# Mutating a minibinder against a nuclear transport factor 2 family protein

The target is a nuclear transport factor 2 family protein from Comamonadaceae.

Target sequence: MSAVVQRYVAALNASDLEGIVALYAADATVEDPVGSEPKRGLETIRAFYAKALQLPLRVELQGEVRAVANEAAFAFTVSFEHQGRRTTIAPIDHFRFDAEGKIVSMRALFGPQNMHEL

Starting binder sequence: GETRREAVERLKREARELIALPGNVGPVLLETGIFFLDRVDPARDTPFNRAAIRPAALFVELFTPQ

All structures and binding outcomes here are computed predictions, not measurements.

## Helix 2, its preceding loop and helix 3

Round 1 mutates the binder from P to W at position 27 in helix 2, and F to I at 59 and E to D at 61 in helix 3. The original residues meet target K51, M115 and R85, respectively, the last through a salt bridge. As a result of these mutations, predicted affinity holds, and the start remains the working design. Each replacement keeps its partner, suggesting some freedom in side-chain size.

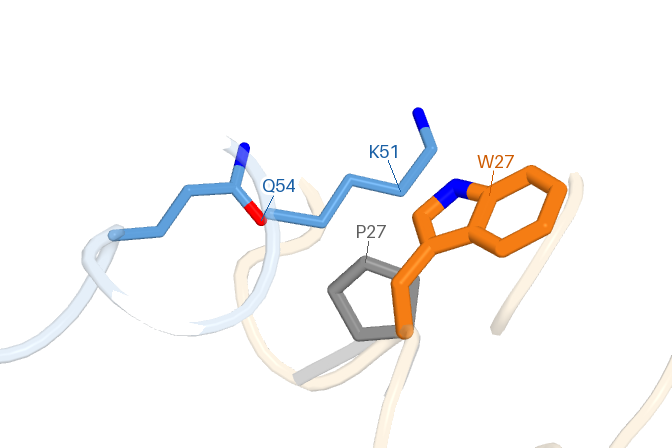
P to W at position 27 beside target K51 and Q54, with the old side chain gray, the new one orange and target residues blue. Only one of the repeated predictions is pictured each time, with dashes for its possible hydrogen bonds; some don't hold up in repeat predictions, and the text doesn't count them.

Round 2 changes V to P at position 25, a loop residue resting against target Q54 and L55. With this mutation, predicted binding comes out about equal to the working design, which stays unchanged. Proline also reaches target H82, while binder N24 loses its backbone hydrogen bond to target Q54, possibly an even trade.

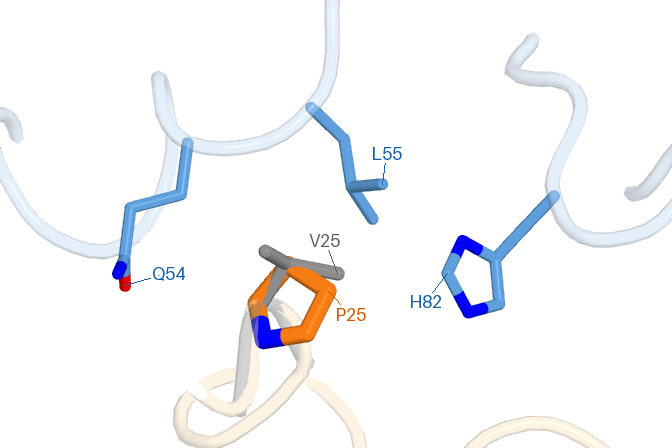
V to P at position 25, with target Q54, L55 and H82.

Round 3 changes E to P at position 31 in helix 2, where glutamate only grazes target K51. The predicted direction for binding is steeply downward, and the mutation is dropped. Proline makes no stable contact, and binder N24 and V25 lose their hold on target Q54. Lacking a backbone NH, proline probably distorts the helix and displaces the preceding loop.

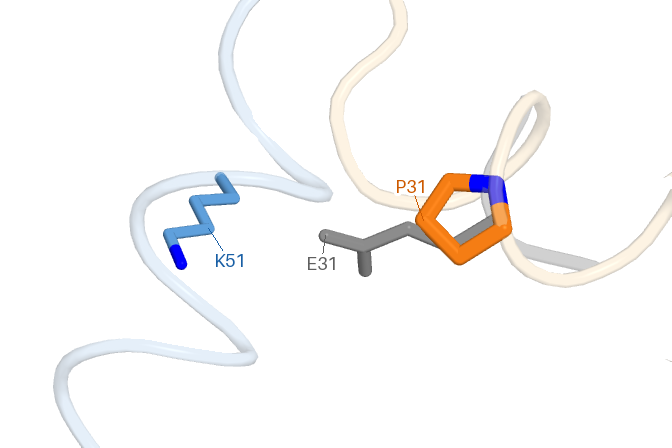
E to P at position 31, with target K51.

Round 4 changes R to H at position 39, a helix 2 residue that brushes target G35. Compared with the working design, this produces equivalent predicted binding and is not kept. Histidine finds no lasting partner, but there seems to be little contact to lose.

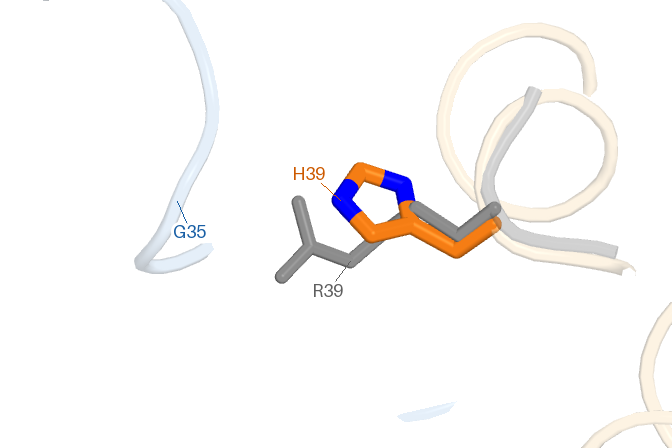
R to H at position 39, with target G35.

Round 5 combines V to F at position 28, L to I at 29 and F to I at 48. Binder V28 sits against target F48, K51 and A52, binder L29 against target F80, and the binder's own F48 against target P112. As a result, predicted affinity decreases, and the set is dropped. F28 and I29 retain their partners, but I48 leaves target P112 and binder L62 loses target F80. Crowding at 28 or lost packing at 48 could be responsible.

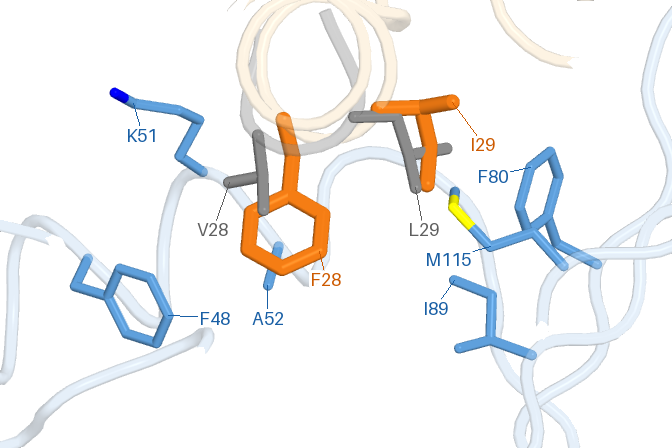
V to F at position 28 and L to I at 29, with target F48, K51, A52 and F80.

Round 6 changes V to D at position 28, F to Y at 35 and F to S at 36. V28 contacts target F48, K51 and A52; F35 covers target P33, G35 and S36; and F36 nestles among target P33, F110, G111, P112 and M115. With these mutations, predicted binding comes out far weaker, and they are discarded. The binder cannot be placed reliably, so its new contacts are unknown. Putting a charge and a small polar group into largely nonpolar sites is a plausible cause.

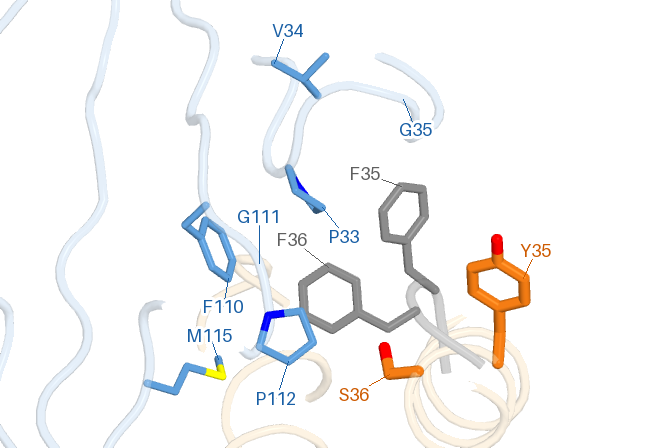
F to S at position 36 and F to Y at 35, with target P33, G35, F110 and P112.

Round 7 changes N to Y at position 24, whose backbone hydrogen bonds to target Q54. Predicted binding moves sharply downward, so asparagine stays. Y24 hardly meets the target, binder G26 takes over the bond, and binder L62 loses target F80. These shifts do not readily explain so large a loss; the loop may accommodate a bulky ring poorly here.

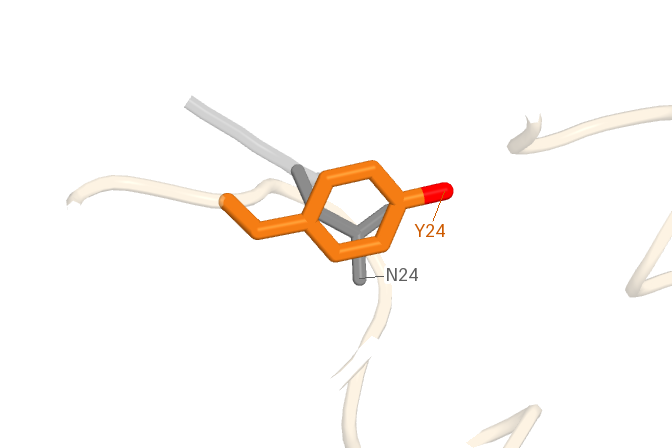
N to Y at position 24, with no target residue near enough to draw.

Round 8 combines V to P at position 25, L to R at 58 and F to L at 59. V25 touches target Q54 and L55, L58 touches target E117, and F59 touches target M115. Compared with the working design, the trio produces tighter predicted binding, and all three mutations are carried forward. P25 adds target H82, L59 keeps target M115, and R58 forms a salt bridge with target E117, despite lying near the like charge of target R85. Since P25 alone is neutral, the helix 3 changes probably contribute, though neither is isolated.

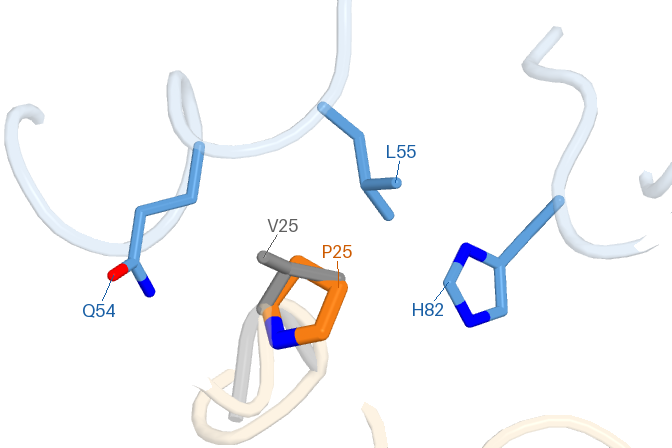
V to P at position 25, with target Q54, L55 and H82.

## Aromatic contacts and the flanking loops

Round 9 changes F to K at position 35, F to Y at 36 and F to V at 63. F35 and F36 cover the target loops around P33 and P112, while F63 meets target L55, F80 and H82. As a result, predicted affinity falls greatly, and the working design stands. No trustworthy bound arrangement emerges. Altering three phenylalanines together probably disrupts too much nonpolar packing, but the blame cannot be divided.

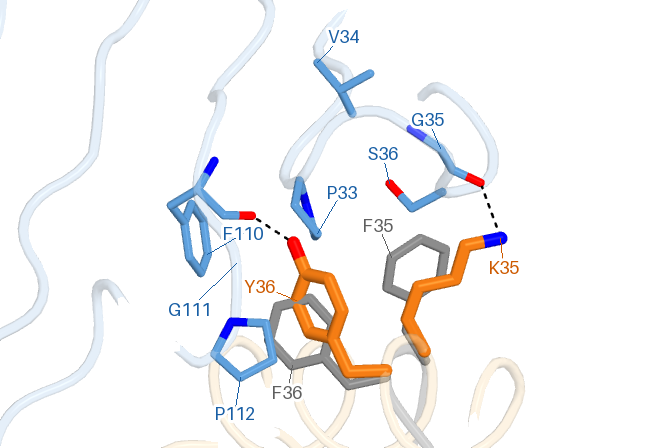
F to Y at position 36 and F to K at 35, with target P33, S36, F110 and P112.

Round 10 changes V to F at position 28, F to L at 35 and Q to I at 66. V28 contacts target F48, K51 and A52, F35 lies along the target's P33 loop, and Q66 holds target Q83. With these mutations, modelled binding comes out weaker, and none is kept. L35 and I66 preserve their contacts, but F28 trades target K51 and A52 for D32, and binder F63 loses target L55. As in round 5, a ring at 28 may be too large, although it is not tested alone.

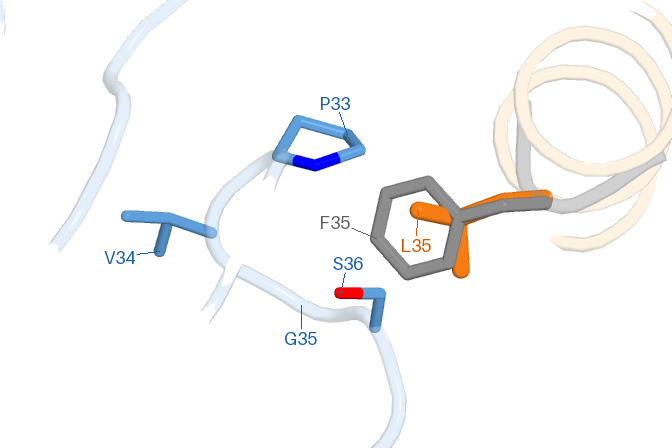
F to L at position 35, with target P33, V34, G35 and S36.

Round 11 changes N to L at position 24, which now only skims target Q54. The direction of predicted binding is downward, and the mutation is dropped. Leucine is similarly aloof, while neighboring P25 loses target Q54 and H82. Together with round 7, this suggests that a small polar residue helps shape the loop.

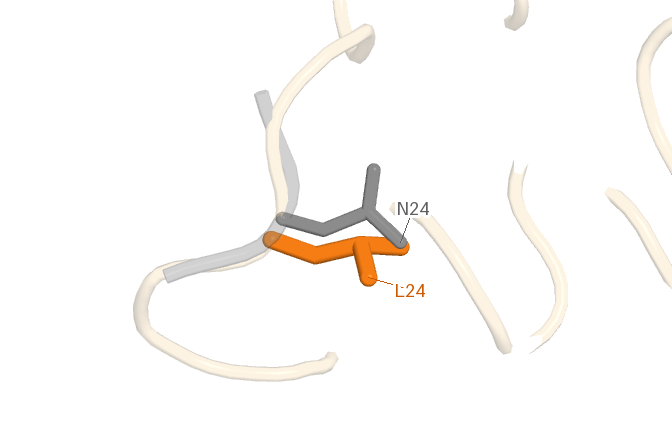
N to L at position 24, with no target residue near enough to draw.

## Helix 3 and the target surface around R85 and P112

Round 12 changes E to D at position 61, the salt-bridge partner of target R85. Compared with the working design, this produces equivalent predicted binding, and glutamate stays. Aspartate keeps the bridge, so charge seems to matter more than reach.

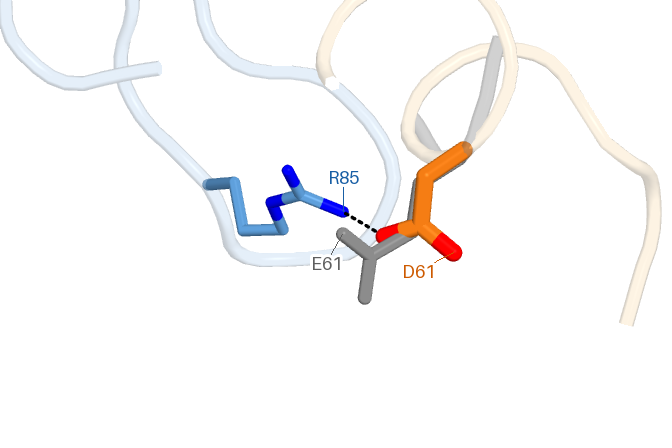
E to D at position 61, with target R85.

Round 13 changes P to T at position 55, a helix 3 residue now in marginal contact with target P112. As a result of this mutation, predicted affinity increases, and T55 joins the working design. Threonine settles against target P112 and M115 and hydrogen bonds to the backbone of P112. Closer packing and removal of a helical proline probably help, with the hydrogen bond a possible extra.

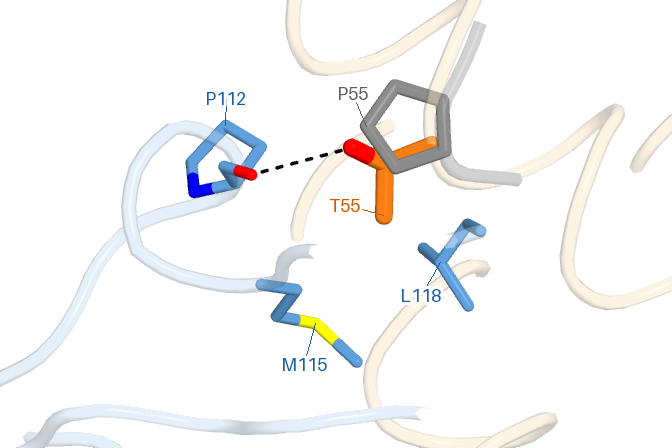
P to T at position 55, with target P112, M115 and L118.

Round 14 repeats E to D at position 61, which still pairs with target R85. With aspartate, computed binding comes out about equal to the updated working design, and the mutation is left aside. The salt bridge again survives, consistent with either acid serving here.

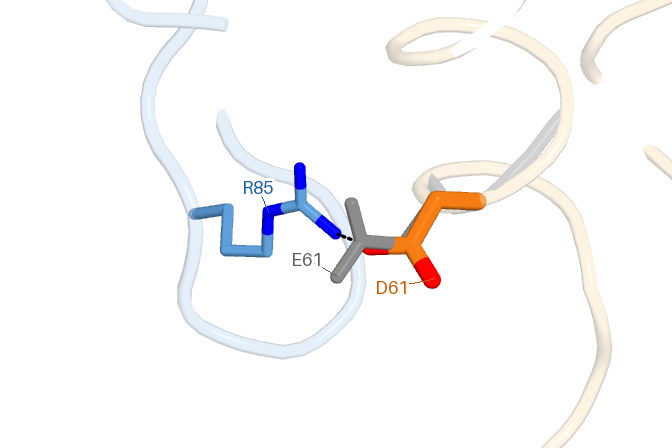
E to D at position 61, beside target R85.

Round 15 changes A to G at position 51, L to E at 62 and Q to L at 66. A51 touches target P112 and Q113, L62 lies against target F80, H82 and R85, and the backbones of L62 and Q66 bond to target Q83. Predicted binding heads downward, and the set is discarded. E62 gains a hydrogen bond to target T87 but loses F80, G51 and T55 fall away from target P112, and L66 keeps its contacts. Glycine may loosen the helix, and a charge may suit the aromatic patch poorly.

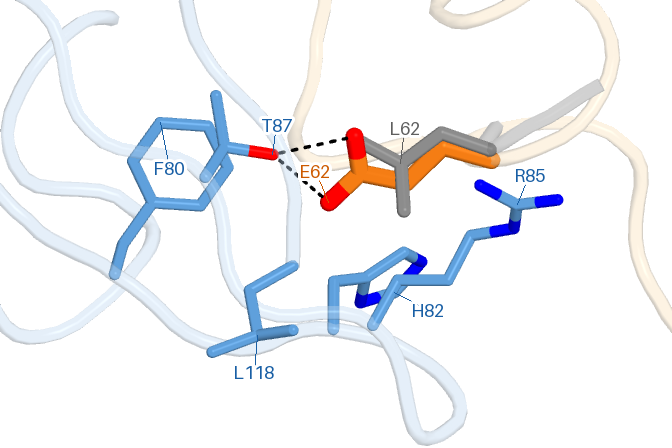
L to E at position 62, with target F80, H82, R85 and T87.

## The patch around target L55 and H82

Round 16 changes N to S at position 24, P to F at 25 and T to V at 55. N24 grazes target Q54, P25 meets target Q54, L55 and H82, and T55 engages target P112 and M115. Compared with the working design, the set produces equivalent predicted binding and is not adopted. The S24 backbone bonds to target Q54, F25 keeps proline's partners, and V55 adds target L118. Valine lacks threonine's hydroxyl, so its hydrogen bond may be dispensable, unless the other changes compensate.

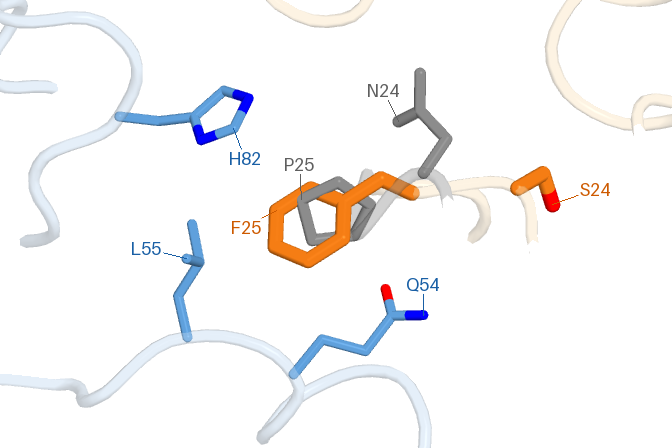
P to F at position 25 and N to S at 24, with target Q54, L55 and H82.

Round 17 changes P to H at position 25, L to W at 62 and F to Y at 63. All three original residues touch target H82, with P25 and F63 sharing target L55, and L62 and F63 sharing target F80. As a result, predicted affinity decreases sharply, and all are dropped. H25 scarcely reaches the target, Y63 retains only target H82, and W62 leaves target F80 while reaching T87 and L118. Larger, more polar side chains seem to break up this nonpolar cluster.

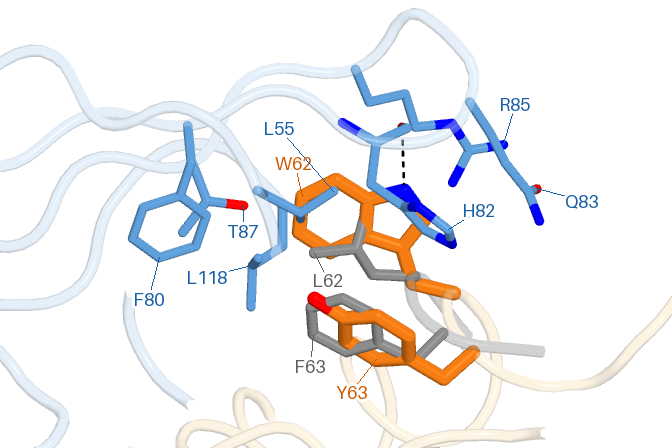
L to W at position 62 and F to Y at 63, with target L55, F80, H82, T87 and L118.

## The target loop from P33 to S36

Round 18 changes F to Y at position 35, which lies across target P33, G35 and S36. With tyrosine, predicted binding comes out about equal to the working design, so phenylalanine stays. Y35 keeps these contacts and adds a hydrogen bond to the backbone of target V34. That bond may only repay the cost of taking the hydroxyl out of water.

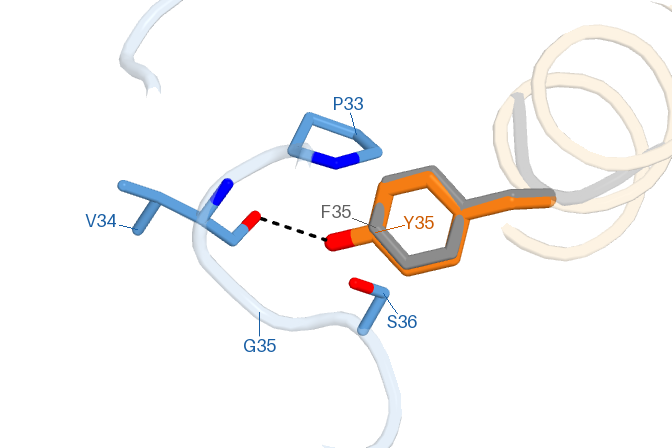
F to Y at position 35, with target P33, V34, G35 and S36.

Round 19 combines F to Y at position 35, R to Q at 39 and R to Y at 58. F35 covers the same loop, R39 now bonds to the backbone of target G35, and R58 no longer has a stable partner. Predicted binding shows no clear shift, and the working design is retained. Y35 bonds to target V34, Q39 loses contact, and Y58 meets target R85 and E117 and bonds to T87. Gains and losses may cancel, or each may be small.

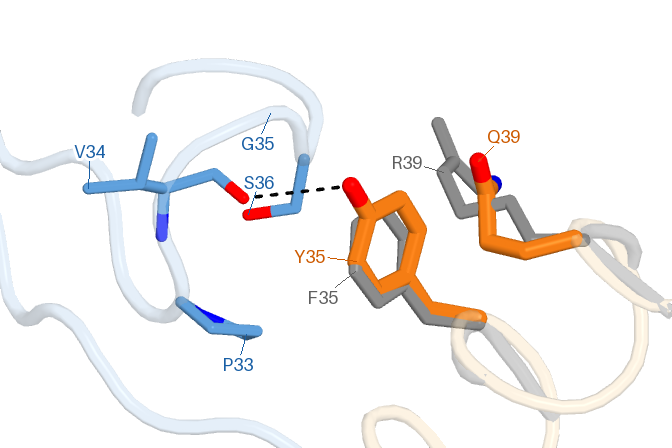
F to Y at position 35 and R to Q at 39, with target P33, V34, G35 and S36.

## The whole interface

The best design overall comes from round 13 and is predicted to bind far more strongly than the start. It carries V to P at position 25, P to T at 55, L to R at 58 and F to L at 59.

Final binder sequence: GETRREAVERLKREARELIALPGNPGPVLLETGIFFLDRVDPARDTPFNRAAIRTAARLVELFTPQ

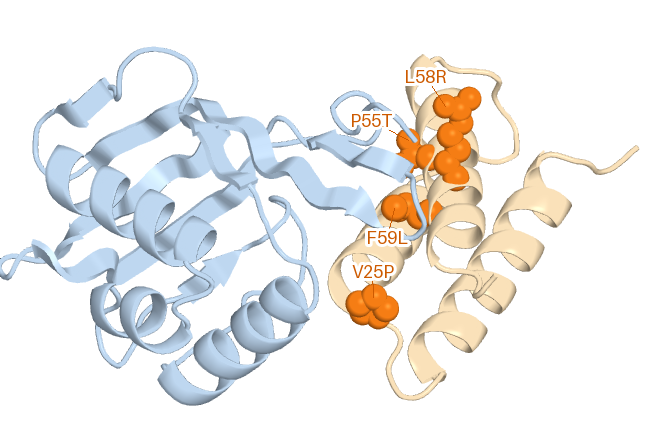
The final complex, with the target pale blue, the binder pale orange and side chains that differ from the start as orange spheres.

The predictions favor a largely nonpolar binding face. On helix 2, that means compact V28 against target F48, K51 and A52, L29 against target F80, F or Y at 35 along the target's P33 loop, and T32 and F36 against target P33 and F110. Binder L62, F63 and a nonpolar residue at 25 cover the patch formed by target L55, F80 and H82.

Along helix 3, the predictions favor threonine, or perhaps valine, over proline at 55 beside target P112, a hydrophobic residue at 59 against target M115, and either acid at 61 opposite target R85. Positions 27, 39 and 58 appear tolerant, and an extra hydrogen bond need not improve predicted binding.

The clearest things to avoid are proline at 31 and bulky hydrophobic residues at 24, even though both positions make little direct contact. Evidence from combined mutations, which is less certain, also weighs against a ring or charge at 28, glycine at 51, and giving up the nonpolar fit of F36, L62 and F63.